Interviewer: This site on the stress response protein NhaX, from Rhodobacterales, mixes greasy side chains with exposed backbone and scattered charges. How does a helical minibinder cover the grease while satisfying the polar groups?

The target is: MFNQIIVAFDGSDHAESAVRAACDIAGRYNAKLHVVHVPQLYDEAFAVGYATVTLPVSTETIQESGASMIARAEEIAKEEGKTFASTNILSGPPGDAILSCARDKDADLVILGRRGLGSLRGVLMGSVSQNLAAHADCAVMTVK

The 63-residue starting binder is: SRRLIKYVEDSLYQTERVIKYLKYLLKKSKSSKDRKEIKRLIKSFQRQYDLLEEMKEEFEALQ

Structure prediction before any mutation:
């Protein structure tokens, strides 16, 4: 039985399918559904004379970048008759951020899209899926 | 429903492919450090496979 479900969302078609699958499962088990987005932002590098300075991306920039992704995920959930118990815009390496969120929420299931793996030959694993599968305490399900 | 079962079956298939690939890499690896890490990954993915199978069984019971 599932009580806390996390879906990772990056705006891809596979991530949209993952939100719908997460809504289906959450509806069946009356589970709380949480959405997570980890924006992929560059640190800015500047030349200052003979040195290079790297500035971290601001919290405001991270939230602004993620707001449209969260809004899209909420739109899909609404189409499925669901509301997220929480929405989470995280920073840092995506696999680690999602694992930390999963532990904080006592997640029973983490769902994500198979984007980036769907076009690869063989069994290569993306860094996010590999990190989750190697370290998560709960089931990790990928959706096409 | 059949849709829930299909989600899990697709994920089981992907997980099985990863395990098969890791087993192939293990056969090719000569490094003691690499072999230890590959074995750890195989165990982790086998654990995930087992969790997904339990999930599939639960979805089948809902039918």
């Amino acid at each position: 039985m599932f009580n806390q479900i996390i879906v990772a969302f990056d705006g891809s078609d596979h991530a949209e399918s993952a939100v719908r699958a997460a809504c289906d499962i959450a509806g069946r088990y009356n589970a709380k559904l949480h959405v997570v987005h980890v924006p992929q932002l560059y640190d800015e590098a500047f030349a200052v004379g003979y040195a290079t300075v790297t500035l971290p991306v601001s919290t405001e920039t991270i939230q602004e970048s993620g707001a449209s992704m969260i809004a899209r995920a909420e739109e899909i959930a609404k189409e499925e008759g669901k509301t997220f118990a929480s929405t989470n815009i995280l920073s840092g390496p995506p696999g680690d951020a999602i694992l930390s969120c999963a532990r904080d929420k006592d997640a029973d299931l983490v769902i994500l899209g198979r984007r980036g793996l769907g076009s690869l030959r063989g069994v290569l694993m993306g860094s996010v899926s590999q990190n989750l599968a190697a370290h998560a305490d709960c089931a990790v399900m990928t959706v096409k | 429903s059949r849709r829930l079962i299909k989600y899990v079956e697709d994920s089981l298939y992907q997980t099985e492919r990863v395990i098969k690939y890791l087993k192939y890499l293990l056969k090719k690896s000569k490094s003691s450090k690499d072999r230890k890490e590959i074995k750890r990954l195989i165990k982790s993915f086998q654990r995930q496979y087992d969790l997904l199978e339990e999930m599939k069984e639960e979805f089948e019971a809902l039918q």

Designer: It lays two helices across the site. Every structure and outcome here is a model's prediction, plausible but untested by experiment.

Interviewer: Each trial makes swaps in the binder and is compared with the best design so far. What about L52V with E58F, both in helix 2?

Designer: L52 rests on the target's M141, while E58 hydrogen-bonds to its Y29 and M1 backbone. Predicted binding is weaker. V52 only grazes target V140, and F58 scarcely reaches M1 and Y29. Lost packing or lost hydrogen bonds could be responsible.

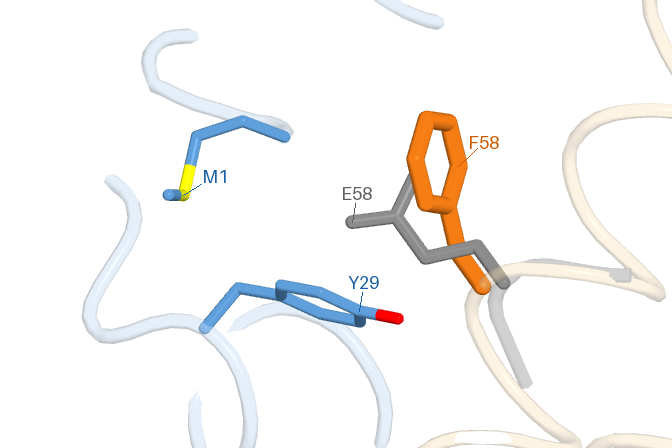
E58F beside target M1 and Y29, with the old side chain gray, the new one orange and target residues blue. Each close-up shows one of several predicted models, with close polar atoms joined by dashes; a bond that most other predictions lack is treated as absent in the text.

Interviewer: What does D10N do in helix 1?

Designer: D10 has a backbone hydrogen bond with target R114. The score is essentially unchanged. N10 keeps no steady contact, suggesting that bond is dispensable. The start remains the best design so far.

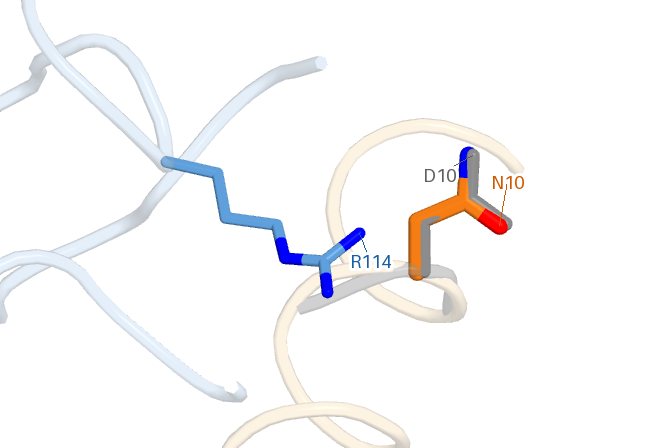
D10N near target R114.

Interviewer: And Q48L, in helix 2?

Designer: Q48 lies against the target's A133, A139 and V140 and hydrogen-bonds to the backbone of C138 and V140. The swap is predicted to destabilize the complex severely. No reliable binding pose emerges, perhaps because leucine leaves those backbone groups without a partner.

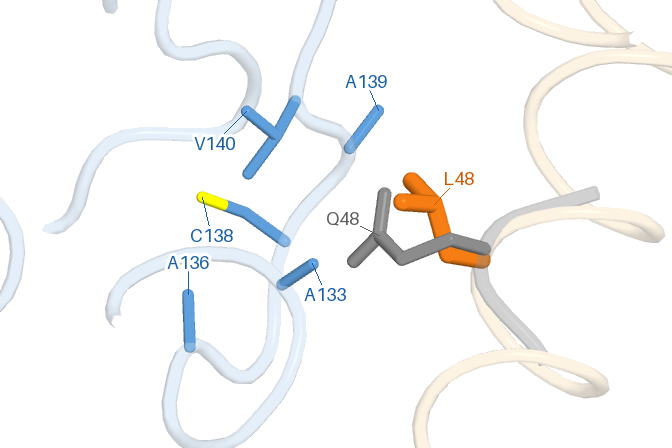
Q48L among target A133, C138, A139 and V140.

Interviewer: Suppose Q48K comes with L62M?

Designer: That replaces the same glutamine, plus a leucine at the end of helix 2 that leans on target R28 and Y29. Predicted binding is far weaker. The model cannot place the binder confidently. I suspect position 48, though L62M is not tested alone.

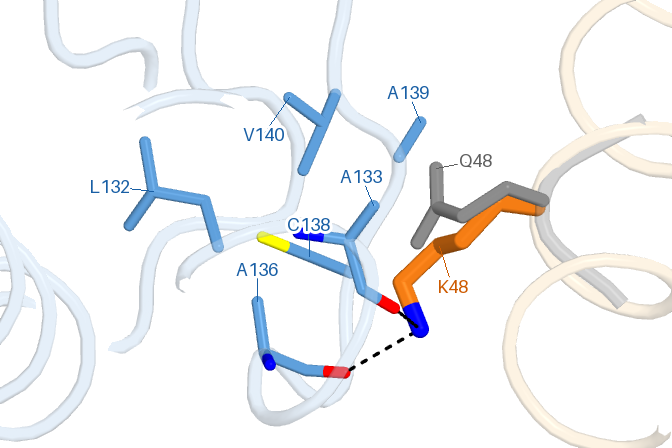
Q48K with target A133, C138, A139 and V140.

Interviewer: How about S11L and Q14E, in helix 1?

Designer: S11 touches target M141 and hydrogen-bonds to the T142 backbone, while Q14 packs against R114. This pair is inferior by the score. E14 gains a salt bridge to R114, but L11 keeps only the M141 contact. Losing the backbone bond may outweigh the new charge pairing.

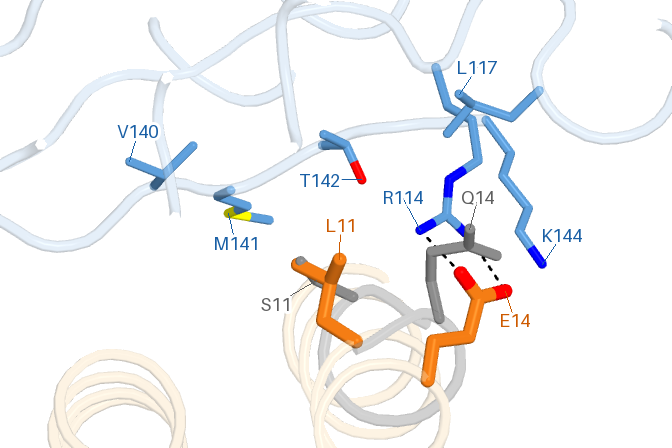
S11L and Q14E near target R114, M141 and T142.

Interviewer: What of R3N with V8I, in the same helix?

Designer: R3 forms a salt bridge with target D24, and V8 just brushes M141. Together they are predicted to destabilize the complex. I8 now packs on M141, but binder S11 loses its contact there and N3 has no steady partner. Either swap could carry the cost.

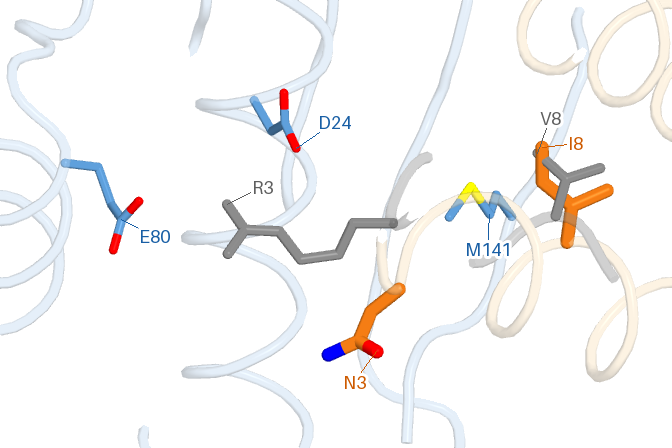
V8I and R3N with target D24, E80 and M141.

Interviewer: And Q48R by itself?

Designer: It replaces the glutamine bonded to the target's C138 and V140 backbone. The result is far inferior by the score, with no trustworthy pose. Glutamine's amide can both donate and accept hydrogen bonds, which leucine, lysine and arginine side chains cannot, and that probably matters here.

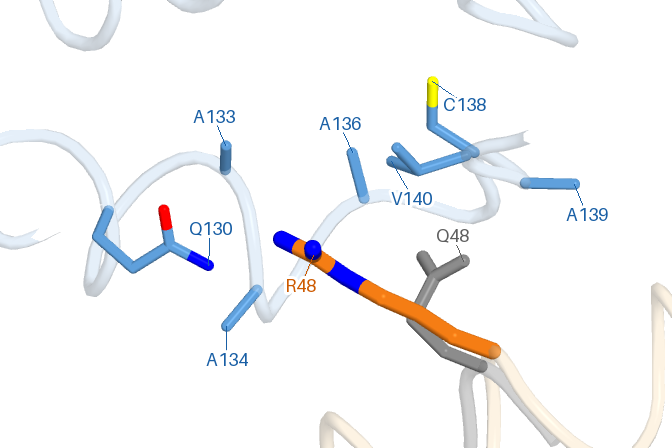
Q48R among target A133, C138, A139 and V140.

Interviewer: What happens with S11E and E58K?

Designer: S11 bonds to the target's T142 backbone, and E58 to M1 and Y29. Predicted binding is about the same, so neither is kept. E11 retains the backbone bond and adds a hydrogen bond to T142 and a salt bridge to R114, while K58 merely packs on M1. Gains and losses may cancel.

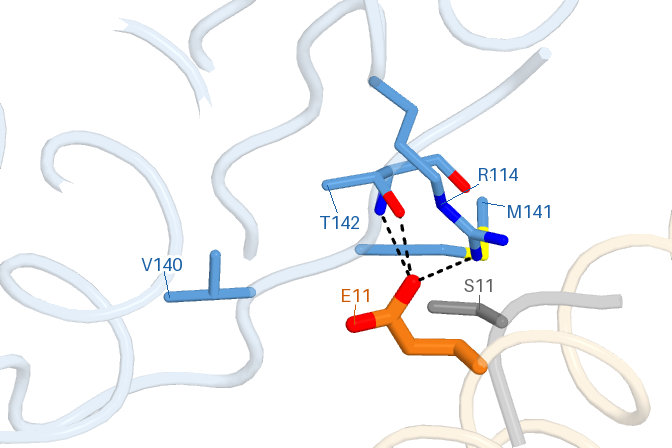
S11E beside target R114, M141 and T142.

Interviewer: And D10V with Q14D?

Designer: Both old residues meet target R114, D10 through a backbone hydrogen bond and Q14 through packing. The pair is predicted to stabilize the complex, making this the best design so far. V10 packs against target K144. D14 forms a salt bridge with R114, hydrogen-bonds to T142 and touches M125. A short acid seems well placed there, but the swaps share the credit.

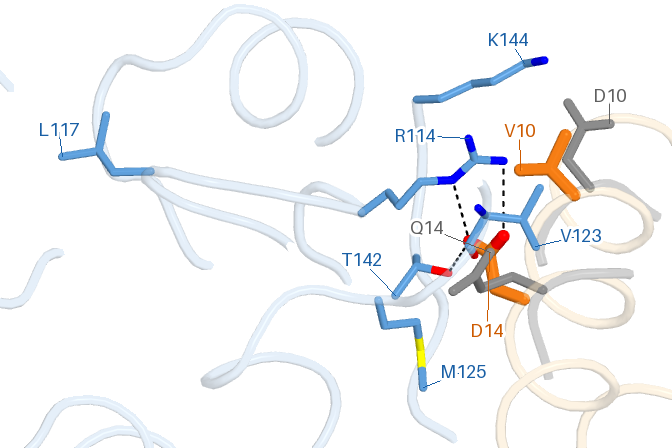
Q14D and D10V with target R114, M125, T142 and K144.

Interviewer: On that background, what do L52K and E58D do?

Designer: L52 covers target M141, and E58 packs against and hydrogen-bonds to Y29. Predicted binding is much weaker. K52 trades M141 for a bond to the V140 backbone, and the shorter D58 hardly reaches M1 or Y29. Placing a charge by a greasy patch may add to the cost of lost reach.

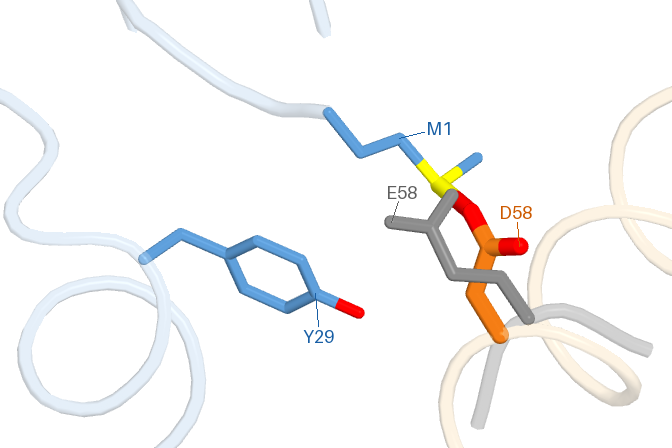
E58D near target M1 and Y29.

Interviewer: What about L51R, in helix 2?

Designer: L51 sits on target A139. The score hardly moves, and the swap is not kept. R51 hydrogen-bonds to the target backbone at A136, D137 and C138, but binder R47 loses its hold on that loop. One arginine apparently just takes over from the other.

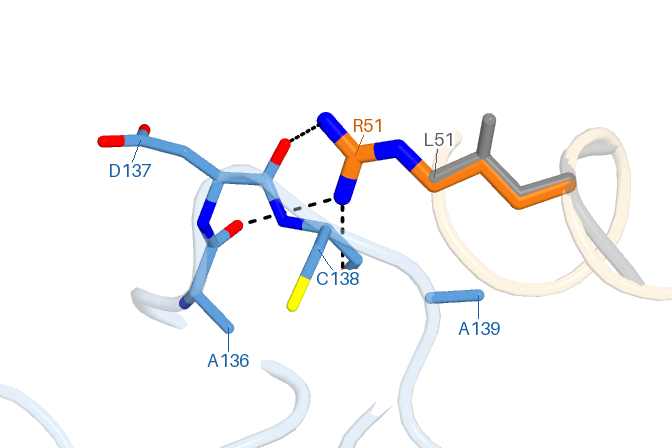
L51R beside target A136, D137, C138 and A139.

Interviewer: And F45Y together with L52M?

Designer: F45, in helix 2, packs against the target's Q130, A133 and A134, and L52 against M141. The swaps are predicted to destabilize the complex greatly. Y45 touches M125 and A133 but loses Q130 and A134, while M52 still meets M141. The added hydroxyl may fit poorly, although methionine could contribute.

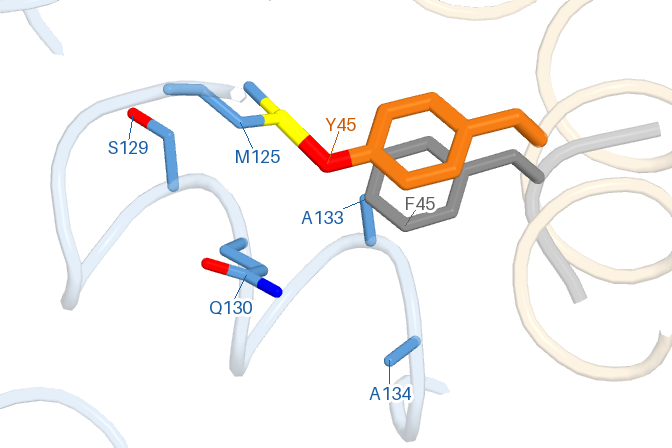
F45Y with target M125, Q130, A133 and A134.

Interviewer: How do Y7E and R17Q fare in helix 1?

Designer: Y7 lies across target A21, D24 and M141 and hydrogen-bonds to D24, while R17 touches L124. By the score, this design is inferior. Q17 still touches L124, but E7 shifts to V143 and the K144 backbone, so I suspect the missing ring.

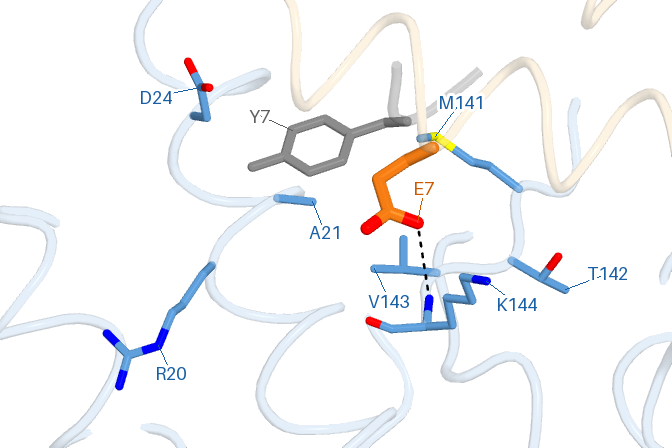
Y7E among target A21, D24, M141, V143 and K144.

Interviewer: And Y7E alone?

Designer: It removes the same ring from the target's A21, D24 and M141. Predicted binding is again weaker, so this swap suffices for a loss. E7 makes the same new contacts, which apparently cannot replace aromatic packing.

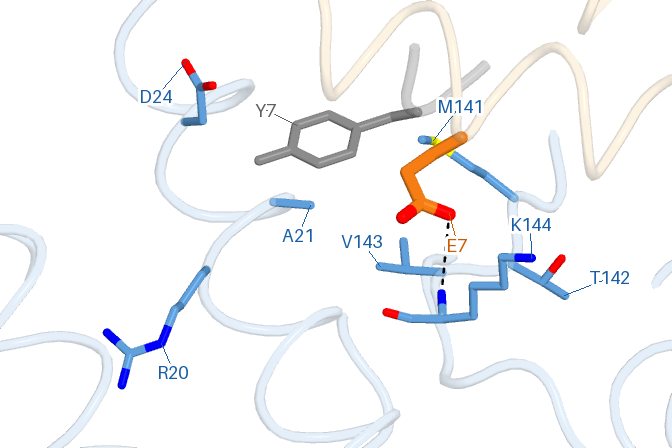
Y7E on its own, with target A21, D24, M141, V143 and K144.

Interviewer: What about L4Y with F45W?

Designer: L4, early in helix 1, packs on target D24, I25 and R28, and F45 on Q130, A133 and A134. The combination is far inferior by the score. Both larger residues keep those partners. Y4 adds hydrogen bonding to D24, which binder Y7 lets go, and W45 adds M125. Crowding is possible, but the contacts don't explain so large a drop.

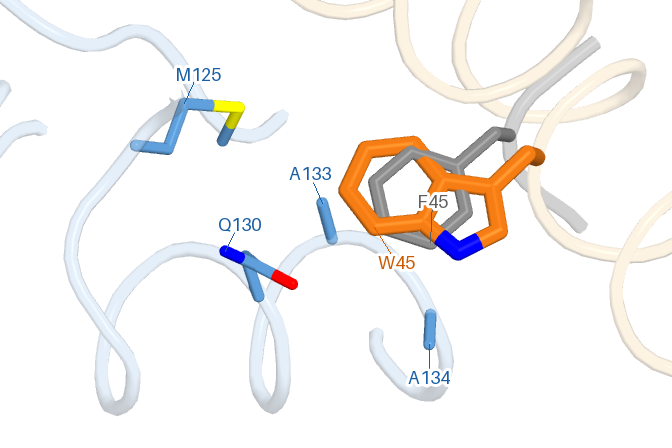
F45W against target M125, Q130, A133 and A134.

Interviewer: And S11N?

Designer: S11 now touches target M141 and hydrogen-bonds to T142, including its backbone. Predicted binding is stronger, and the swap is kept. N11 makes the same contacts, so they leave the gain unexplained, though its amide may fit better. Elsewhere, binder Y7 gains target V143 and L51 gains C138, while the bonds from R3 and Y7 to D24 disappear.

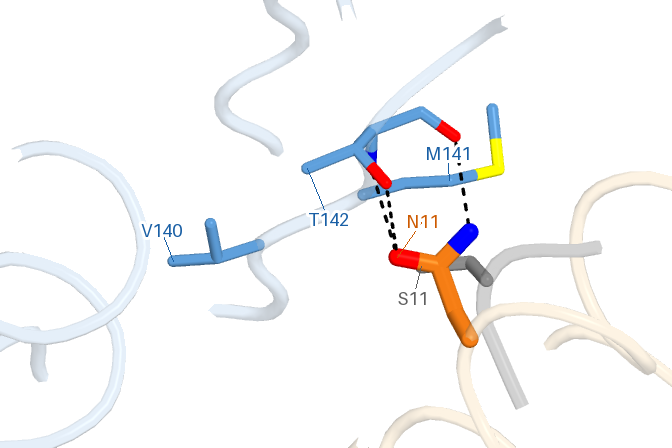
S11N beside target V140, M141 and T142.

Interviewer: Which design comes out best overall?

Designer: The one carrying D10V, S11N and Q14D. It is superior to the start by the score, and its interface is predicted with confidence.

Its sequence is: SRRLIKYVEVNLYDTERVIKYLKYLLKKSKSSKDRKEIKRLIKSFQRQYDLLEEMKEEFEALQ

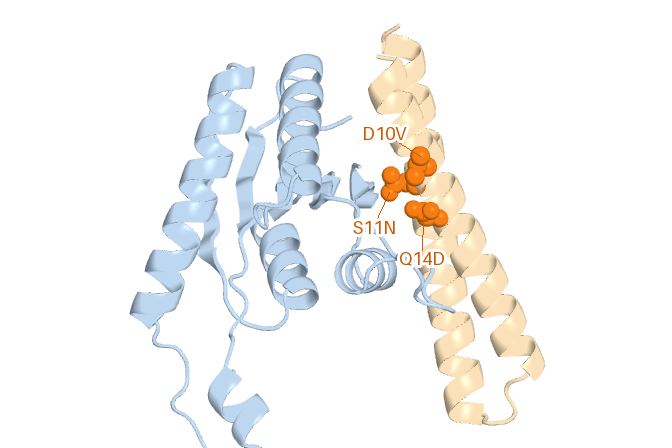
The whole final complex, with the target pale blue, the binder pale orange and side chains that differ from the start as orange spheres.

Interviewer: So what does this target want from a binder?

Designer: The predictions favor neutral amides facing its exposed backbone: Q48 at target C138 and V140, and N11 at T142. They favor an aromatic ring at binder position 7, over target A21 and M141, whereas bonding to D24 looks optional. An aspartate at 14 facing target R114 is favored too, at least alongside V10.

Binder L4, F45, M55, F59 and L62 supply hydrophobic packing, and E58 reaches target Y29, though none is tested alone. The predictions argue most clearly against leucine or a positive charge at 48 and glutamate at 7. More tentatively, since those swaps come in pairs, they discourage larger rings at 45, replacing L52, and a side chain at 11 that cannot hydrogen-bond.